A glutamate sits on one strand of the target, a bacterial TRAM domain-containing protein, placing a negative charge among leucine, isoleucine and tyrosine side chains. The binder facing it is a helical miniprotein of 66 residues. All structures here are modelled, and effects on binding are predicted from those models rather than measured.

Target sequence: MVMDLHLPVVVHFKEGEIRKGYTRNFAFFREHFDLTEVDIPTREEKGTVRIPLEDVKAVFYVKDFEGQPRYNPDPQAERSGFGDRVEVIFHDNETLVGYTPNYKEETNGFILYPADEKSNNEIVAVVRSATRAVKPEEKYSFFRP

Starting binder: QRILSAYRKEAVKKFAEKHAGRRSPRQVKIAFVLYAVNKGLSEEETEEMYKILKKALREIEEARKQ

Predicted structure:
Amino acid sequence: MVMDLHLPVVVHFKEGEIRKGYTRNFAFFREHFDLTEVDIPTREEKGTVRIPLEDVKAVFYVKDFEGQPRYNPDPQAERSGFGDRVEVIFHDNETLVGYTPNYKEETNGFILYPADEKSNNEIVAVVRSATRAVKPEEKYSFFRP
Amino acid sequence: QRILSAYRKEAVKKFAEKHAGRRSPRQVKIAFVLYAVNKGLSEEETEEMYKILKKALREIEEARKQ
């Protein structure tokens, strides 16, 4: 098994549950994907469960399962991603802001890059059925090289 | 189909050029796995293409430092 493709994630469910573990087969077109759950205190694998995509709000690809509780993301951070800067509003009223290359091209979901590269989240896979709105959030005129 | 090998190499090179120098190695890995799985590639195909991707990224980054 090539460990590079077994990616650490925190899965947020539409009903508010959170599960943590590894996945290698998440895809927006699937009805299900597999999560090998991890017990956080021990870091031991607890077995693999099939998760219905219809239950999922978002999949957070993380640096660390416990996060960075002492770090506050910089709202003025330089863009580390490419594509449009958008605000995602979920049905539960949570909001995320990030950069997405092609959010209009996918009917089932899209990815977001956090603006702050020091964020614990590397990429967020947003399940579109969990969103109420996706709005452009243009901050400035671009004057990049 | 297995006859798409050359097409896969070209797709990997385009992916590498799009991401090189803009994303962390972890972000590129995650984005690529998401891309490959969304295209219906098997785990074995994804692993093979990811090895090609890593080589392409290294070559591009080394060339740009010149």

That glutamate is the target's E122. The binder lays helix 2 across it and its neighbors L7, Y61 and I123. The loop before helix 2 reaches the target's F82 and Y113, while helix 3 meets the target's N-terminal segment and R24.

## Trial 1: Helices 1 and 3

In K18->V + E47->I, the binder's lysine only grazes the target's N102, and its glutamate rests on the target's V2. Predicted binding is essentially unchanged, so the starting design remains the running best. V18 finds no steady partner, and I47 moves onto the target's M3 and L5, apparently an even trade.

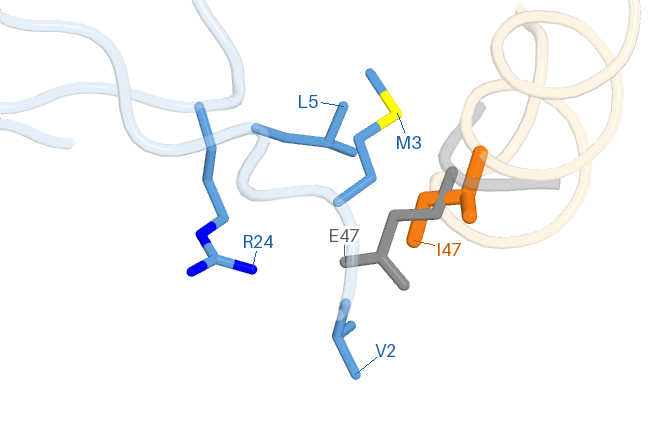
Binder E47->I beside target V2, M3, L5 and R24, with the old side chain gray, the new one orange and target residues blue. Throughout, dashed lines are the polar contacts of just the one model drawn; a bond that most other predictions lack is treated as absent in the text.

## Trial 2: Helix 3 and its preceding loop

L41->F + E47->A replaces a loop leucine with no steady target contact and the same glutamate against V2. The pair is predicted to boost binding and becomes the running best. F41 stays off the target and A47 still touches V2. Binder R23 gains a hydrogen bond to the target's G81 backbone, but the contacts offer no clear explanation.

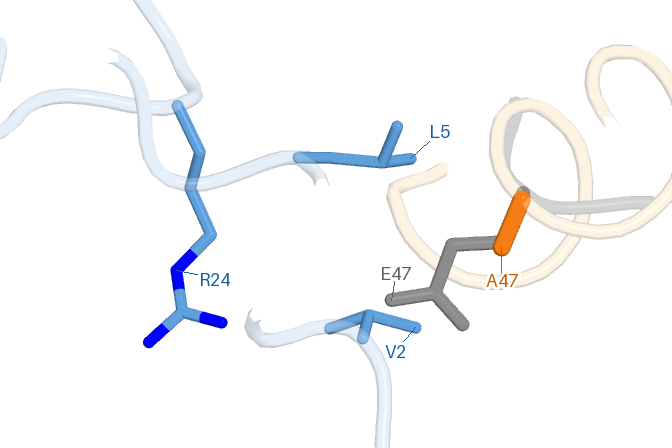
Binder E47->A with target V2, L5 and R24.

## Trial 3: Facing the N-terminal segment

V33->M + E43->L + T46->M + A47->M alters residues touching the target's L5 and L7 (V33), R24 (E43, by a salt bridge), L5 (T46) and V2 (A47). The set is computed to be strongly unfavorable. No reliable bound arrangement emerges; three long methionines may crowd this region, and leucine cannot keep the salt bridge.

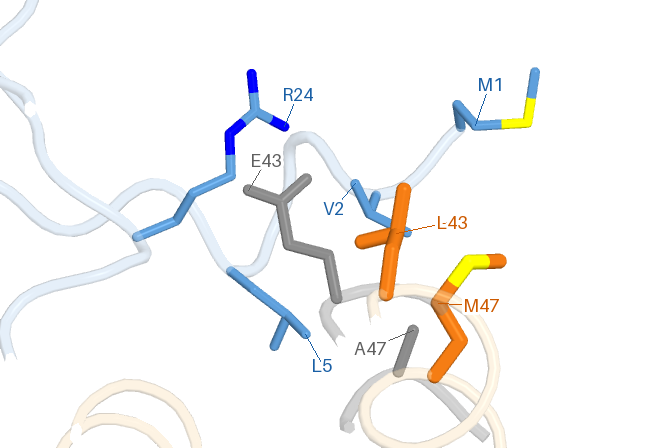
Binder E43->L + A47->M, overlaid on the earlier design's pose, with target M1, V2, L5 and R24.

## Trial 4: Positions 23 and 33

R23->M + V33->S removes an arginine that packs against the target's F82 and Y113 and hydrogen-bonds to G81 and Y113, plus the valine against L5 and L7. This is predicted to diminish binding sharply. M23 keeps the packing without the hydrogen bonds, while S33 hardly reaches the leucines. A small polar side chain probably suits that greasy surface poorly, though either substitution could be responsible.

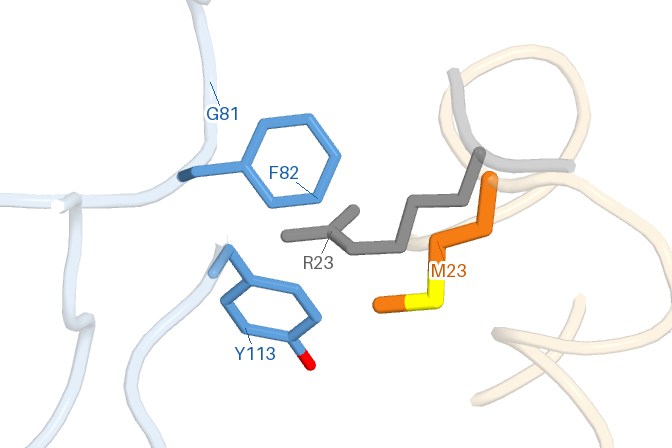
Binder R23->M with target G81, F82 and Y113.

## Trial 5: Helices 2 and 3

In V37->A + E44->Q + T46->A + A47->L, binder V37, T46 and A47 touch the target's N25, L5 and V2 respectively, while E44 has no steady partner. The result is computed to be neutral and is not kept. Both new alanines make only faint contact, Q44 makes none steadily, and L47 settles on M3 and L5, perhaps offsetting the lost packing.

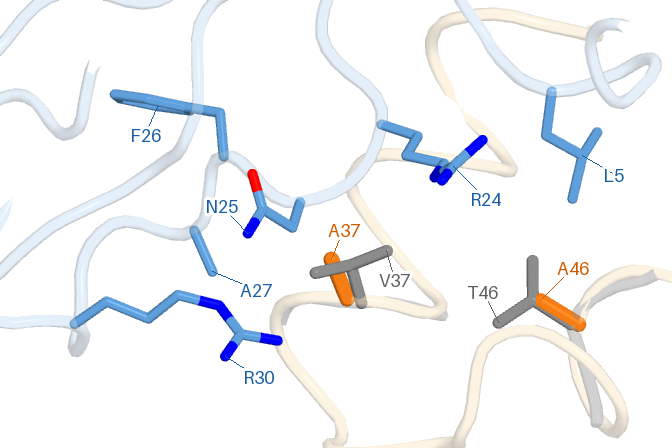
Binder V37->A + T46->A with target L5, R24, N25, F26, A27 and R30.

## Trial 6: Positions 23 and 30

R23->V + I30->L changes the arginine at the target's F82 and Y113 and the isoleucine nestled among L7, Y61, E122 and I123. Together they are computed to be unfavorable. L30 keeps the same partners, V23 packs without hydrogen bonding, and binder K29 loses its hold on the target's D4 and L7. Lost polar contacts or leucine's different shape may explain the cost.

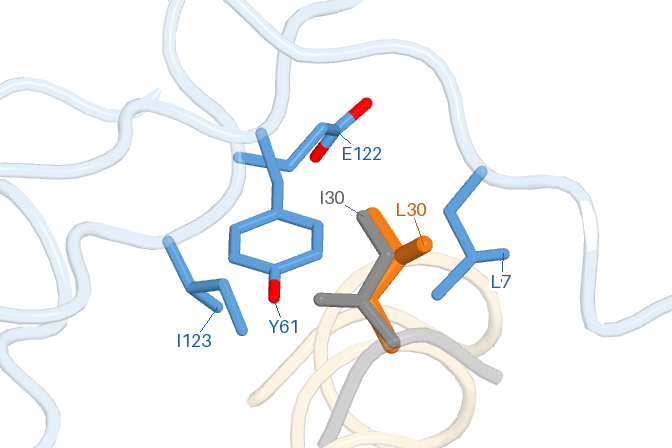
Binder I30->L with target L7, Y61, E122 and I123.

## Trial 7: Positions 23 and 38

R23->Y + N38->E replaces that arginine again, along with an asparagine that touches the target's A27 and hydrogen-bonds to the F28 backbone. The combination is predicted to boost binding and is carried forward. Y23 packs against F82 and Y113, while E38 only brushes its neighbors. The arginine's hydrogen bonds thus appear dispensable, possibly because a ring fits well against two aromatics, although tyrosine is not tested alone.

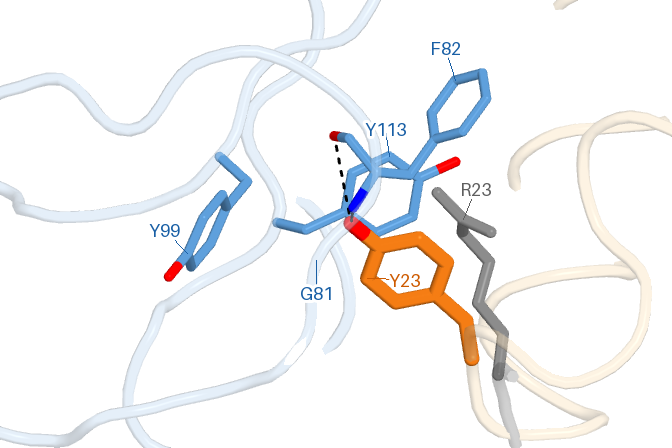
Binder R23->Y with target G81, F82, Y99 and Y113.

## Trial 8: Positions 19 and 26

H19->T + R26->W exchanges a histidine grazing the target's Y113 and an arginine that forms a salt bridge with E122 and a hydrogen bond to the V62 backbone. The pair is computed to be highly unfavorable. T19 has no steady contact, and W26 lies against L7, P8 and E122. Extra packing seemingly cannot replace the arginine's charge pairing and hydrogen bond.

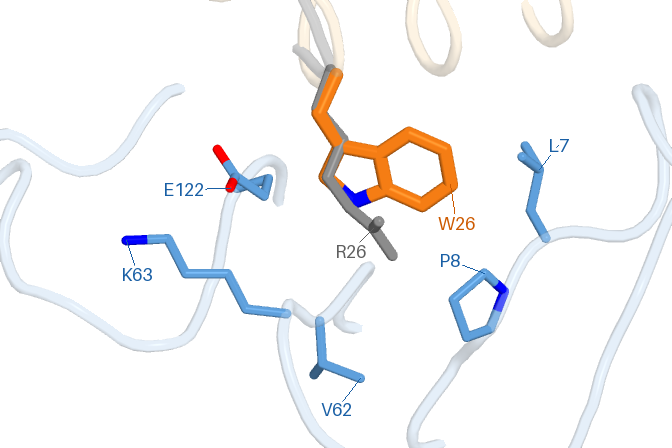
Binder R26->W with target L7, P8, V62, K63 and E122.

## Trial 9: The face of helix 2

K18->I + Q27->F + I30->F + L34->W puts three aromatics on helix 2. Binder Q27 hydrogen-bonds to the target's E122 backbone and touches Y113 and I123, I30 and L34 both meet Y61, and K18 has no steady partner. The set is predicted to diminish binding greatly. The model cannot place this binder with confidence, plausibly because the rings overfill a close-fitting surface.

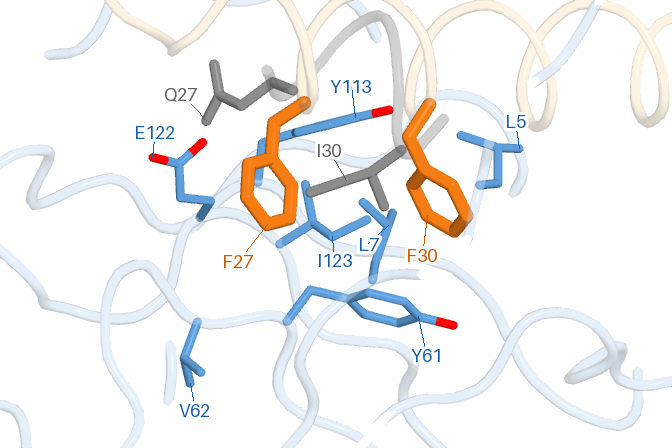
Binder Q27->F + I30->F with target L5, L7, Y61, V62, Y113, E122 and I123.

## Trial 10: Positions 23 and 31

Y23->N + A31->Q replaces the tyrosine on the target's F82 and Y113 and an alanine just within reach of Y113 and I123. This is computed to be very unfavorable. N23 retains only F82, while Q31 packs against Y113 and I123 and hydrogen-bonds to Y113. Binder R26 loses its bond to the target's V62 and L34 leaves Y61, suggesting that the helix shifts.

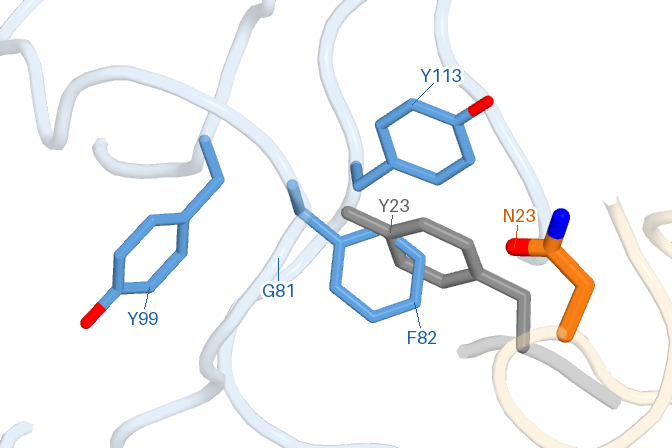
Binder Y23->N with target G81, F82, Y99 and Y113.

## Trial 11: Positions 18 and 22

With K18->V + R22->F, the binder gives up a lysine lacking steady contact and a loop arginine resting on the target's F82. The change is predicted to diminish binding. Both newcomers touch F82, and F22 also reaches R79, S80 and G81. However, binder Q27 loses the target's I123 and K29 loses M3 and D4, so the loop may gain at the helix's expense.

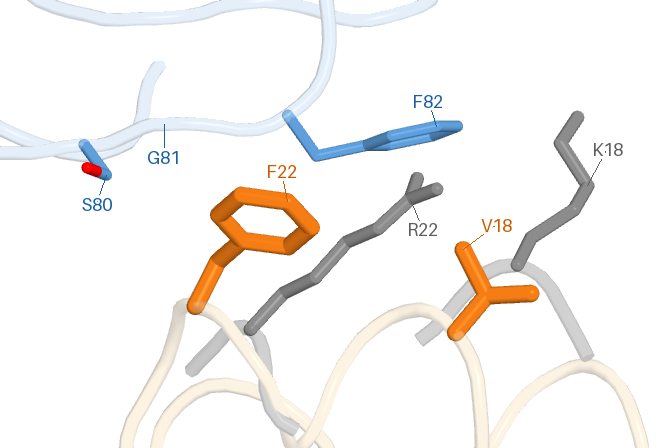
Binder K18->V + R22->F with target S80, G81 and F82.

## Trial 12: Positions 22 and 29

R22->K + K29->I alters that arginine and a lysine that touches the target's M3 and hydrogen-bonds to the D4 backbone. The computed effect is strongly unfavorable. K22 merely skims the target's S80 and G81, and I29 has no steady contact, so both edges of the interface probably loosen.

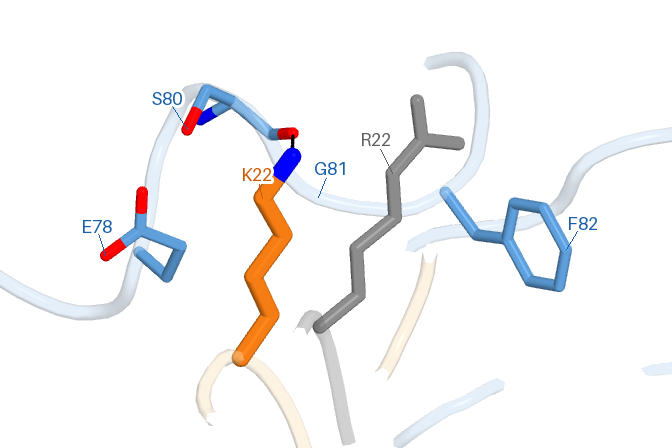
Binder R22->K with target E78, S80, G81 and F82.

## Trial 13: Both ends of helix 2

R26->A + E38->Q shortens the arginine paired with the target's E122 and neutralizes a glutamate lightly touching A27 and F28. These substitutions are predicted to diminish binding severely. A26 scarcely reaches E122, and Q38 rests on the target's F29. As with tryptophan, losing the salt bridge and the V62 hydrogen bond is the likeliest cause.

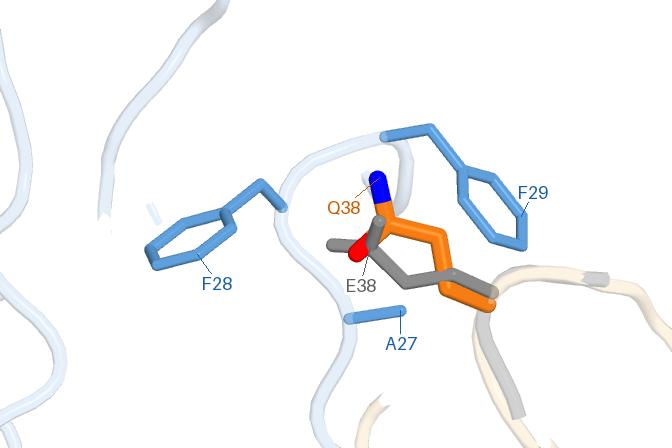
Binder E38->Q with target A27, F28 and F29.

## Trial 14: Positions 30 and 31

I30->F + A31->I enlarges the isoleucine among the target's L7, Y61, E122 and I123 and the alanine near Y113 and I123. The pair is computed to be unfavorable. F30 adds the target's P8 and I31 packs against Y113 and I123, but binder L34 slips off Y61. The added bulk may displace the helix.

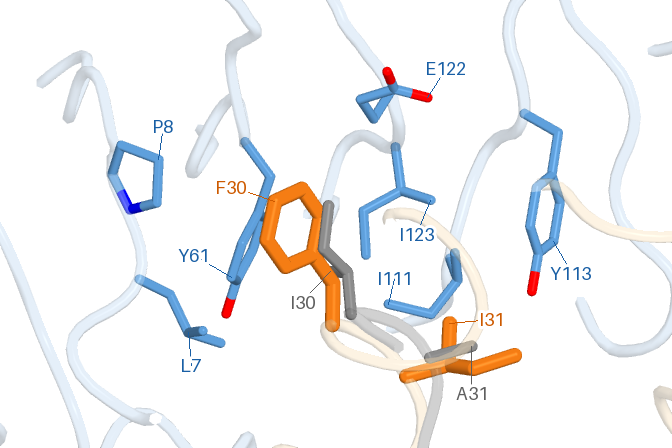
Binder I30->F + A31->I with target L7, P8, Y61, I111, Y113, E122 and I123.

## Trial 15: Positions 31 and 34

A31->N + L34->K changes the same alanine and the leucine against the target's Y61. This is predicted to diminish binding steeply. N31 hydrogen-bonds to Y113, and K34 lies against Y61 and I111. A charge on this hydrophobic patch probably pays for shedding water, though asparagine may share the blame.

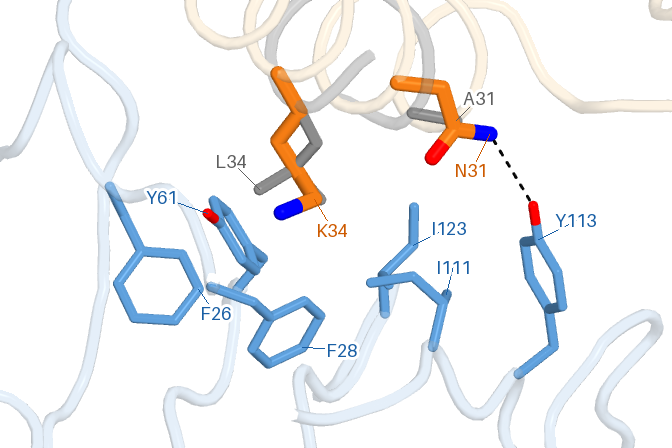
Binder A31->N + L34->K with target F26, F28, Y61, I111, Y113 and I123.

## Trial 16: Across the three helices

In K13->I + V37->N + E44->D + A47->E, binder V37 touches the target's N25 and A47 now touches M3, while K13 and E44 lack steady partners. The set is computed to be favorable and becomes the running best. N37 hydrogen-bonds to the target's R24 and F26 backbone, and the restored E47 packs against L5 and forms a salt bridge with R24. With I13 and D44 still off the target, these polar contacts are the likely source, though neither is isolated.

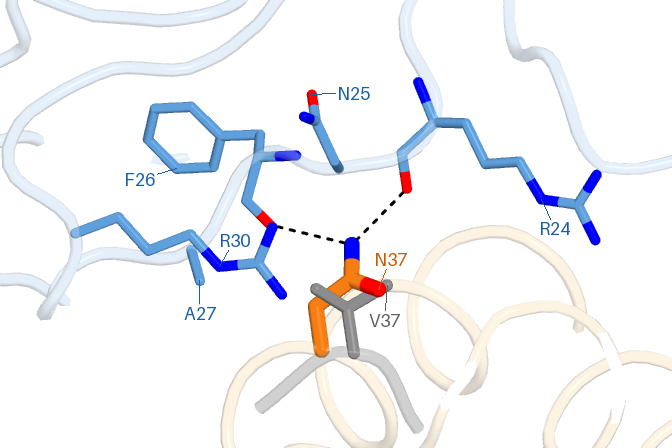
Binder V37->N with target R24, N25, F26, A27 and R30.

## Trial 17: Positions 19, 26, 34 and 43

H19->I + R26->I + L34->M + E43->R replaces residues that graze the target's Y113 (H19), pair with E122 (R26), touch F26 and Y61 (L34) and pair with R24 (E43). The variant is predicted to diminish binding heavily. I19 has no steady contact, and M34 additionally reaches F28 and I111. Both salt bridges vanish, however, and R43 brings positive charge near the target's R24, which likely outweighs the extra packing.

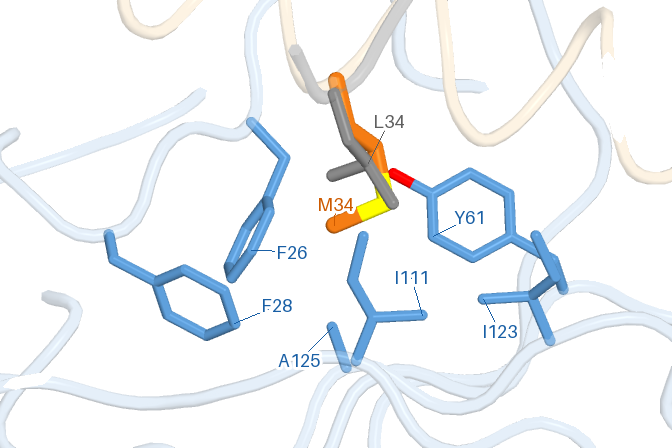
Binder L34->M with target F26, F28, Y61, I111, I123 and A125.

## What the predictions favor

The overall best comes from trial 16, with a confidently modelled interface and far better predicted binding than the start. It carries K13->I + R23->Y + V37->N + N38->E + L41->F + E44->D.

Final binder: QRILSAYRKEAVIKFAEKHAGRYSPRQVKIAFVLYANEKGFSEDETEEMYKILKKALREIEEARKQ

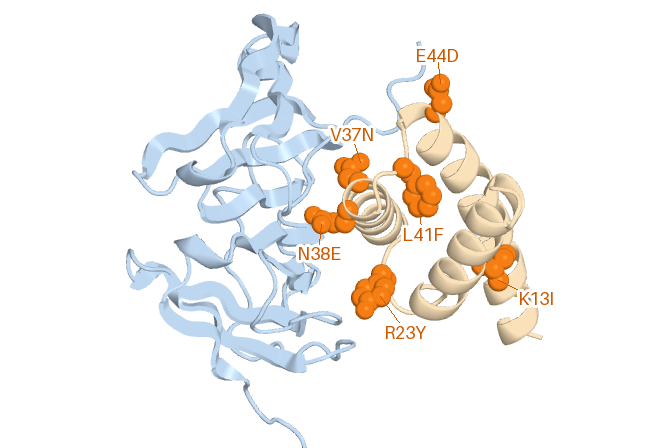
The final complex, with the target pale blue, the binder pale orange and side chains that differ from the start as orange spheres.

Because every trial combines substitutions, preferences at single positions are inferences. The predictions favor an aliphatic center of binder I30, V33 and L34 over the target's L5, L7, F26, Y61 and I123, with a small A31 beside it. Binder Y23 supplies a ring for the target's F82 and Y113, and R22 also rests on F82.

Around this center, they favor matched polar groups: binder R26 for the target's E122, acidic E43 and E47 for its R24, and Q27, K29 and N37 for its backbone at E122, D4 and R24 to F26 respectively. They argue against removing R26, adding bulk or charge to the center of helix 2, and facing the target's R24 with another positive charge.